Mutating a helical minibinder against a Sporosarcina IrrE-like protein

The target is an IrrE N-terminal-like domain-containing protein from Sporosarcina: MYLKSHLEDYIEKLYNGISIHNPGQLNKYVIADRLDIGIYLASDPSEAFRWQERYYIFINRNLNGRQRWQDFGHELCHVLRHSGHQGHMPPPFRELQEWQADNFMYHFCVPTFMLDRMQLPSDRQRATLLLCDVFTVEYHFAETRLDQYFNKLCYGGFKVAETQVDSYT

The starting design is a 76-residue minibinder: MSPELRRQMNRVLDLVVQGFDAVQEGIAETLRAQAAAEGGPEAEREAARRIERSEDTLAQEFFRSKRAVRREFAAL

Computed backbone of the complex, before any changes:
């Protein structure tokens, strides 16, 4: 059985709270709007900050679309760590405040509950390329995320008939 | 950067925050006063929209000002 981490549960609740359920709905401007976060492009490294009781995310305009989506996920982690008072987000959770922004970025940009609904090709390279297209992420990003996902399938106590490994008996 | 220099930088950043807060408050106060003089719900809605737009504009200048301060202290 695949056991979701607290991070994976948090991200699913976050997306459900803003009515986003499918990969085609993943749009940083829509997400920011629904979370009441200002989002702008600038010629500087990406950064999140708070001013006048509102959070802002500035995305480096020199990045391509995949890099911009990834940076949005990274900066959103910083907003969520500090903002726990926004009405559309789940309440603050102590494990969230301990999460690394990079690990949040991977799971936010390619959510487990969306991966669970996909039929992934058995060929690893084709599965990675599919994630790149579906979730608008770079190849190495998708590779890392797939490694995380499949590693949890193996270690989650899940009975995997295709492996024929006795450790599941 | 030394701990003392970082403390000095943070004091300057606090002044930037205070300055932008004061500017936004002044703009909002002025717009609300004009709406009150004009009267009616449409004037109030327009003032609210303009205040929100000024907040978005000032947020971008606030970001640039913070980056400039950090850049200057990093050069010390």
């Amino acid at each position: 059985m695949y056991l979701k981490s607290h991070l994976e549960d948090y991200i699913e609740k976050l997306y459900n709270g803003i009515s986003i359920h499918n990969p085609g709905q993943l749009n940083k401007y829509v997400i920011a709007d629904r979370l009441d976060i200002g989002i702008y492009l600038a010629s500087d490294p990406s950064e999140a900050f708070r001013w006048q009781e509102r959070y802002y995310i500035f995305i480096n305009r020199n990045l391509n679309g995949r890099q911009r989506w990834q940076d949005f996920g990274h900066e959103l982690c910083h907003v969520l760590r500090h903002s726990g008072h926004q009405g559309h987000m789940p309440p603050p959770f102590r494990e969230l405040q301990e999460w690394q922004a990079d690990n949040f970025m991977y799971h936010f940009c390619v959510p487990t509950f969306m991966l669970d609904r996909m039929q992934l090709p058995s060929d690893r390279q084709r599965a990675t390329l599919l994630l790149c297209d579906v979730f608008t992420v770079e190849y190495h990003f998708a590779e890392t995320r797939l490694d995380q996902y499949f590693n949890k399938l193996c270690y989650g106590g899940f009975k995997v008939a295709e492996t024929q490994v006795d450790s599941y008996t | 950067m030394s701990p003392e220099l970082r403390r000095q930088m943070n004091r300057v950043l606090d002044l930037v925050v205070q300055g932008f807060d004061a500017v936004q408050e002044g703009i909002a106060e002025t717009l609300r006063a004009q709406a009150a003089a004009e009267g009616g719900p449409e004037a109030e809605r327009e003032a609210a929209r303009r205040i929100e737009r000024s907040e978005d504009t000032l947020a971008q200048e606030f970001f640039r000002s913070k980056r400039a301060v950090r850049r200057e202290f990093a050069a010390l």

The site is a set of target strands and adjoining loops, where aromatic Tyr40, Phe49, Trp51, Tyr56 and Phe58 lie alongside polar Asp44, Glu47, Gln52 and Arg54. The binder's first helix meets target Trp51 and Gln52, while its second runs across the wider surface. All structures and effects on binding described here are computed predictions, not measurements. Each step mutates the current lead, the best design so far.

Step 1, p.Asp21Phe in the first helix, scores far below the starting design. Binder Asp21 hydrogen-bonds to target Trp51 and Gln52, which a phenyl ring cannot do. The variant has no reliable modelled placement, so blaming lost bonds or added bulk is an inference.

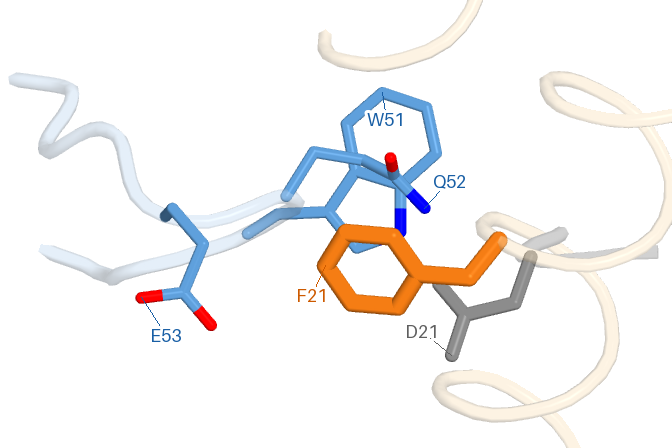
p.Asp21Phe overlaid on the earlier pose near target Trp51, Gln52 and Glu53, with the old side chain gray, the new one orange and target residues blue. Here and below, any dashes link polar atoms that lie close in one sampled model; some don't hold up in repeat predictions, and the text doesn't count them.

Step 2, p.Phe63His in the second helix, is predicted to be tolerated, and the lead is unchanged. Binder Phe63 rests against target Asp44, Glu47, Phe49 and Phe58. Histidine loses the Asp44 contact but keeps the others and hydrogen-bonds to Glu47, apparently an even trade.

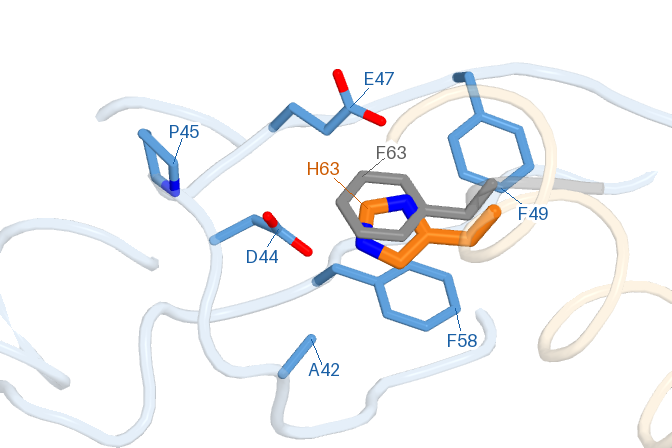
p.Phe63His beside target Asp44, Glu47, Phe49 and Phe58.

Step 3 pairs p.Phe20Leu with p.Arg70Tyr, and predicted affinity falls sharply. In the lead, binder Phe20 leans on target Trp51, and binder Arg70 forms a salt bridge with target Glu47. Both interactions are at risk, but the variant's placement is too uncertain to show what happens to either.

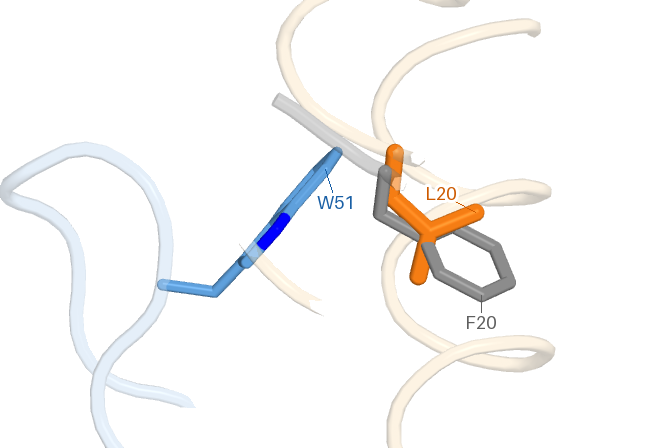
p.Phe20Leu beside target Trp51.

Step 4, p.Glu52Arg in the second helix, brings a predicted gain. The glutamate has no consistent partner, whereas arginine forms a salt bridge with target Asp36 and lies against target Arg54. These contacts seem to outweigh the cost of bringing two positive charges together. This variant becomes the current lead.

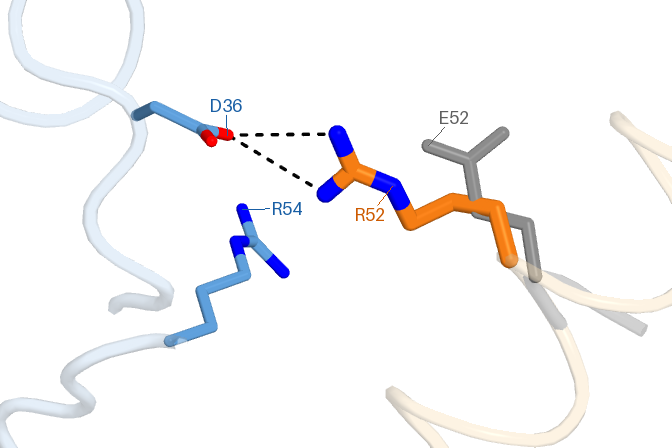
p.Glu52Arg with target Asp36 and Arg54.

Step 5, p.Asp56Phe, scores below the current lead and is dropped. One helical turn beyond binder Arg52, Asp56 touches target Tyr40 and pairs with the charge of target Arg54. Phenylalanine still contacts Tyr40, adding a backbone hydrogen bond, but the salt bridge disappears, as does a contact between binder Phe63 and target Ala42. Aromatic packing appears a poor substitute for the charge pair.

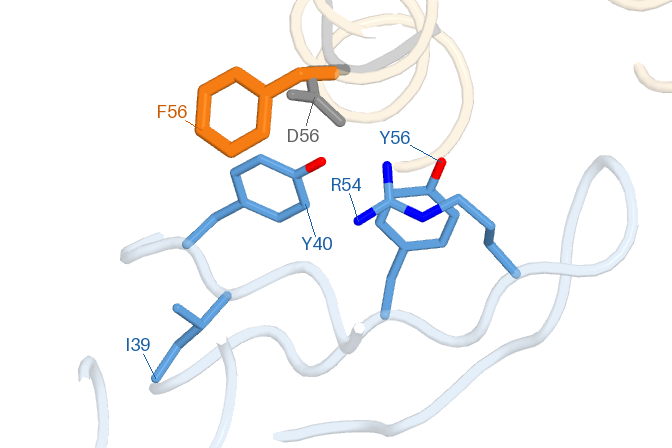
p.Asp56Phe among target Tyr40, Arg54 and Tyr56.

With step 6, p.Glu55Gln in the second helix, predicted affinity rises substantially. The glutamate only grazes target Trp51, Gln52 and Tyr56. Glutamine settles against Trp51 and Gln52 and hydrogen-bonds to the Gln52 backbone and to Tyr56. Its amide can donate hydrogen bonds where a carboxylate only accepts them, which probably explains the closer fit. Binder Asp56 also gains a hydrogen bond to target Tyr56, and binder Arg67 reaches target Pro45. The lead now carries Arg52 and Gln55.

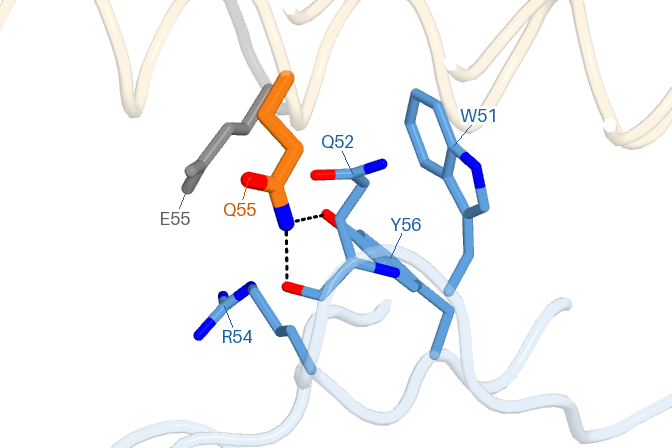
p.Glu55Gln with target Trp51, Gln52, Arg54 and Tyr56.

Step 7, p.Phe63Asp, is predicted to be severely damaging. Aspartate still touches target Phe49 and Phe58, but gives up target Ala42 and Asp44 and puts a negative charge near target Glu47. Repulsion and the missing ring likely both matter. Binder Arg67 also loses target Pro45.

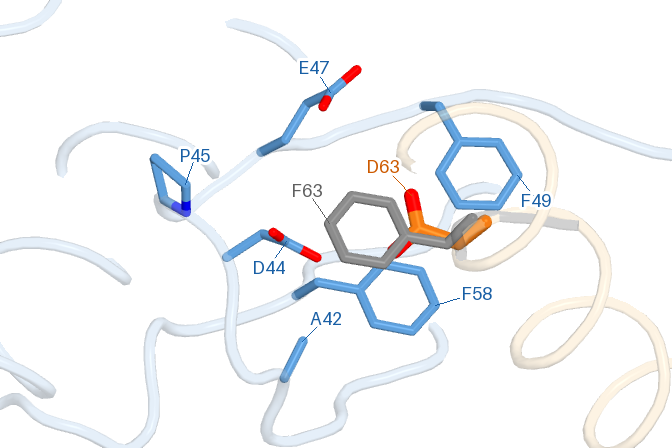
p.Phe63Asp near target Ala42, Asp44, Glu47, Phe49 and Phe58.

In step 8, p.Phe63Trp, predicted affinity is lower than the lead's. Tryptophan keeps all of phenylalanine's partners and adds a hydrogen bond to target Glu47. Elsewhere, binder Asp56 gains packing against target Tyr56 while binder Arg67 loses target Pro45. These contacts do not clearly explain the loss, though the larger ring may fit less comfortably.

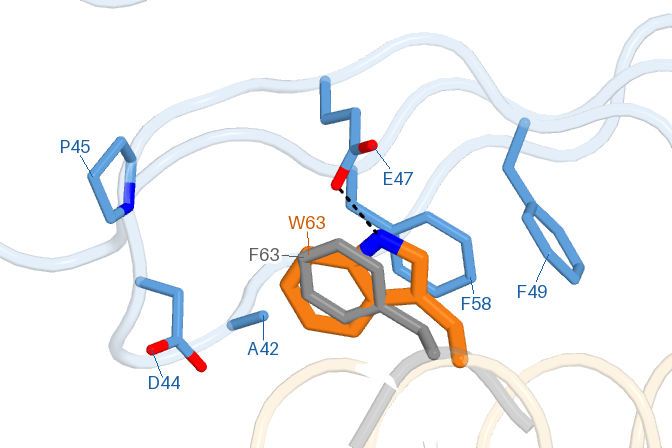
p.Phe63Trp near target Pro45, Glu47, Phe49 and Phe58.

Step 9 combines p.Gln55Met and p.Asp56Tyr, for a large predicted loss. Methionine lies against target Arg54, abandoning glutamine's hydrogen bonds. The new tyrosine touches target Gly38, Tyr40 and Tyr56, with a backbone hydrogen bond to Tyr40, but lacks aspartate's salt bridge and its hydrogen bond to target Tyr56. Dismantling this polar network is the likely cause, although the share of each mutation is unknown.

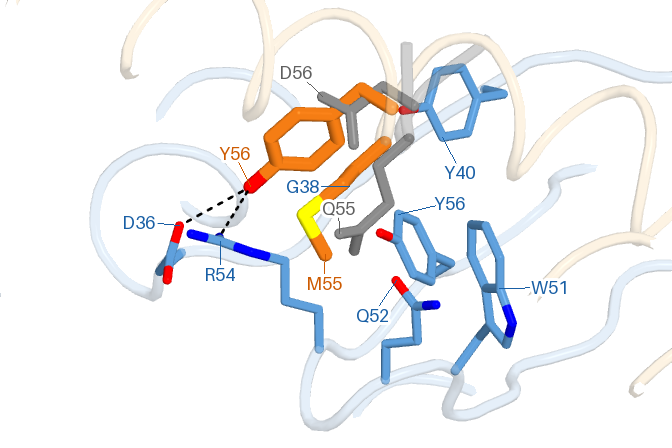
p.Gln55Met and p.Asp56Tyr among target Tyr40, Trp51, Gln52, Arg54 and Tyr56.

Step 10 combines p.Glu25Asn and p.Arg67Asn, and is predicted to be advantageous. In the first helix, Asn25 hydrogen-bonds to target Gln52, where glutamate had no lasting contact. In the second, Asn67 stays against target Asp44 but gives up arginine's contact with target Pro45 and salt bridge to target Glu47. The new bond may contribute, but neither mutation is tested alone. Both join the current lead.

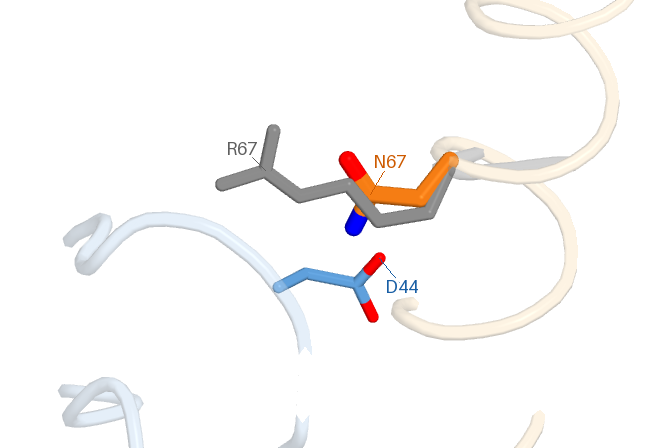
p.Arg67Asn beside target Asp44, with the old binder overlaid on the new pose.

Step 11 repeats p.Phe63His in this background and scores about level with the lead. Histidine again hydrogen-bonds to target Glu47 and touches target Phe49 and Phe58, while losing target Ala42 and Asp44. Binder Lys66 picks up a contact with Phe49. A flat ring of moderate size seems sufficient, and the lead keeps Phe63.

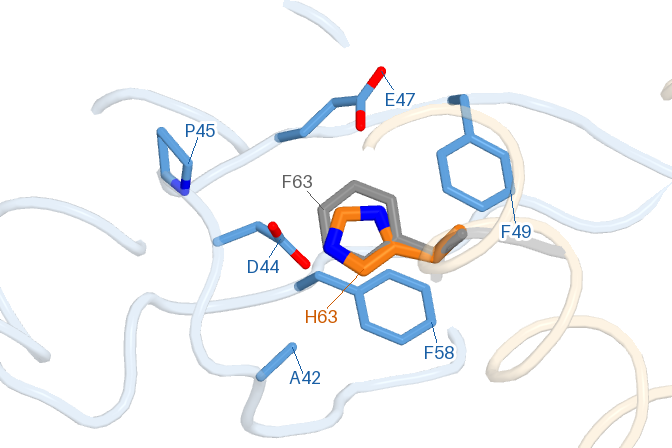
p.Phe63His with target Ala42, Asp44, Glu47, Phe49 and Phe58.

At step 12, p.Asp21His, predicted affinity falls. Histidine presses against target Trp51 and Gln52 but hydrogen-bonds only to Gln52. Binder Gln24 loses contact with both, and binder Gln55 loses its packing against Trp51, although binder Asp56 gains some against target Tyr56. The ring may be crowding its neighbours away from the target.

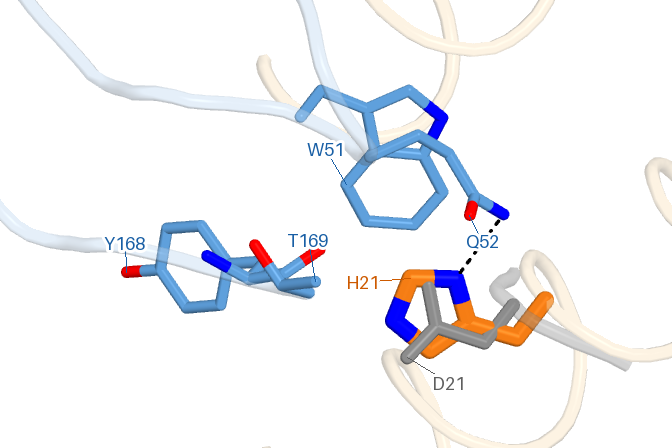
p.Asp21His beside target Trp51 and Gln52.

Step 13, p.Asp21Asn with p.Arg70Lys, leaves predicted affinity about the same and is not kept. Asparagine preserves the hydrogen bonds to target Trp51 and Gln52, suggesting that compact size and polarity matter more here than charge. Lysine loses arginine's salt bridge to target Glu47. New packing of binder Asp56 against target Tyr56, and binder Lys66 against target Phe49, may compensate.

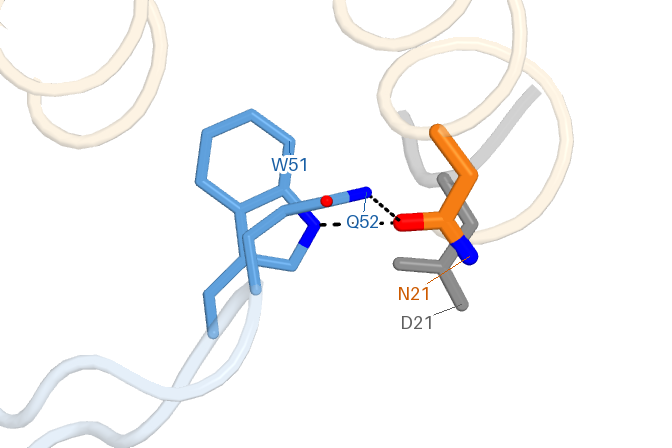
p.Asp21Asn beside target Trp51 and Gln52.

Step 14, p.Asp56Val with p.Lys66Tyr, scores far below the current lead. These second-helix mutations remove the charges that pair with target Arg54 and Glu47, respectively, and valine's side chain cannot hydrogen-bond to target Tyr56. No dependable complex emerges, so these are only plausible causes, and neither mutation can be singled out.

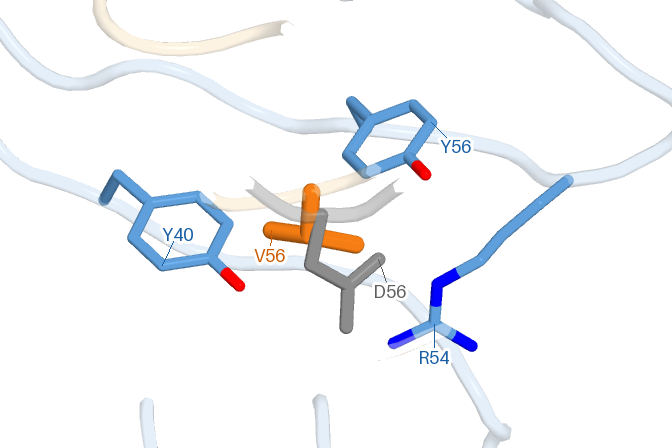
p.Asp56Val overlaid on the earlier pose near target Tyr40, Arg54 and Tyr56.

Step 15, p.Asn10Tyr in the first helix, is predicted to be neutral, and the lead stands. Neither side chain makes a persistent contact with the target, which probably explains why the extra bulk matters so little.

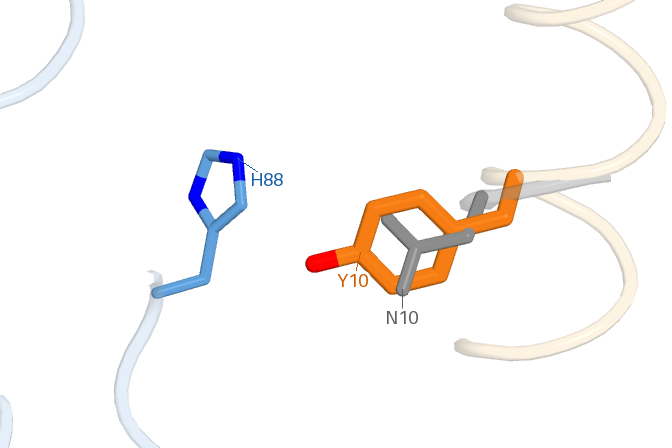
p.Asn10Tyr with target His88.

Step 16, p.Arg70His, is predicted to be tolerated but does not displace the lead. The salt bridge from this position to target Glu47 goes, as does the packing of binder Gln55 against target Gln52. Meanwhile binder Asn67 hydrogen-bonds to target Asp44, and binder Asp56 and Lys66 settle against target Tyr56 and Phe49, respectively. As in step 13, this salt bridge looks dispensable.

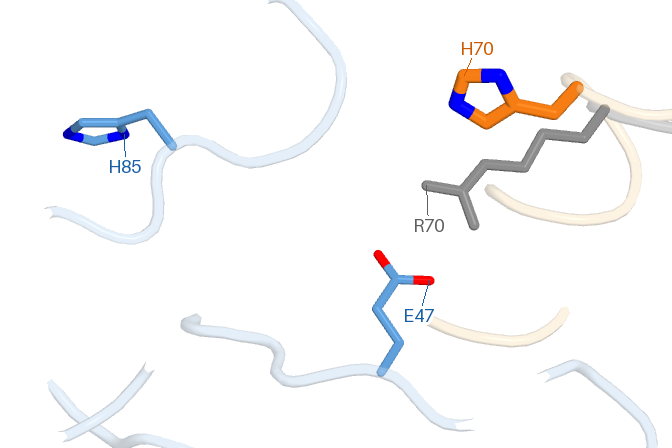
p.Arg70His with target Glu47 and His85.

The best design is the lead from step 10, carrying p.Glu25Asn, p.Glu52Arg, p.Glu55Gln and p.Arg67Asn. Its interface is modelled with confidence, and its predicted affinity is far higher than that of the starting design.

Its sequence is: MSPELRRQMNRVLDLVVQGFDAVQNGIAETLRAQAAAEGGPEAEREAARRIRRSQDTLAQEFFRSKNAVRREFAAL

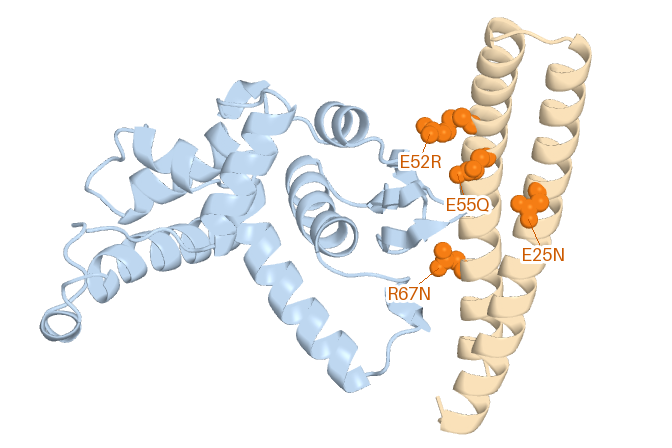
The final complex, with the target pale blue, the binder pale orange and side chains that differ from the start as orange spheres.

The predictions favor a binder that covers the target's aromatic strands and surrounds them with well-matched polar groups. Binder Phe20, Leu58, Ala59 and Phe62 gather around target Trp51, though none is tested alone. Binder position 63 suits a medium-sized ring, phenylalanine or histidine, over target Phe49 and Phe58. Around target Trp51 and Gln52, the models prefer a small hydrogen-bonding residue, aspartate or asparagine, at binder position 21 and glutamine at 55. They also favor binder Arg52 opposite target Asp36, binder Asp56 opposite target Arg54, and binder Asn25 and Asn67 taken together.

Binder position 10 accepts tyrosine and position 70 accepts histidine, with no predicted benefit. The changes to avoid in the binder are rings at 21, an acid or an oversized ring at 63, and hydrophobic replacements for the polar pair at 55 and 56. Even on this aromatic surface, the predictions do not reward trading a well-placed hydrogen bond or salt bridge for another ring.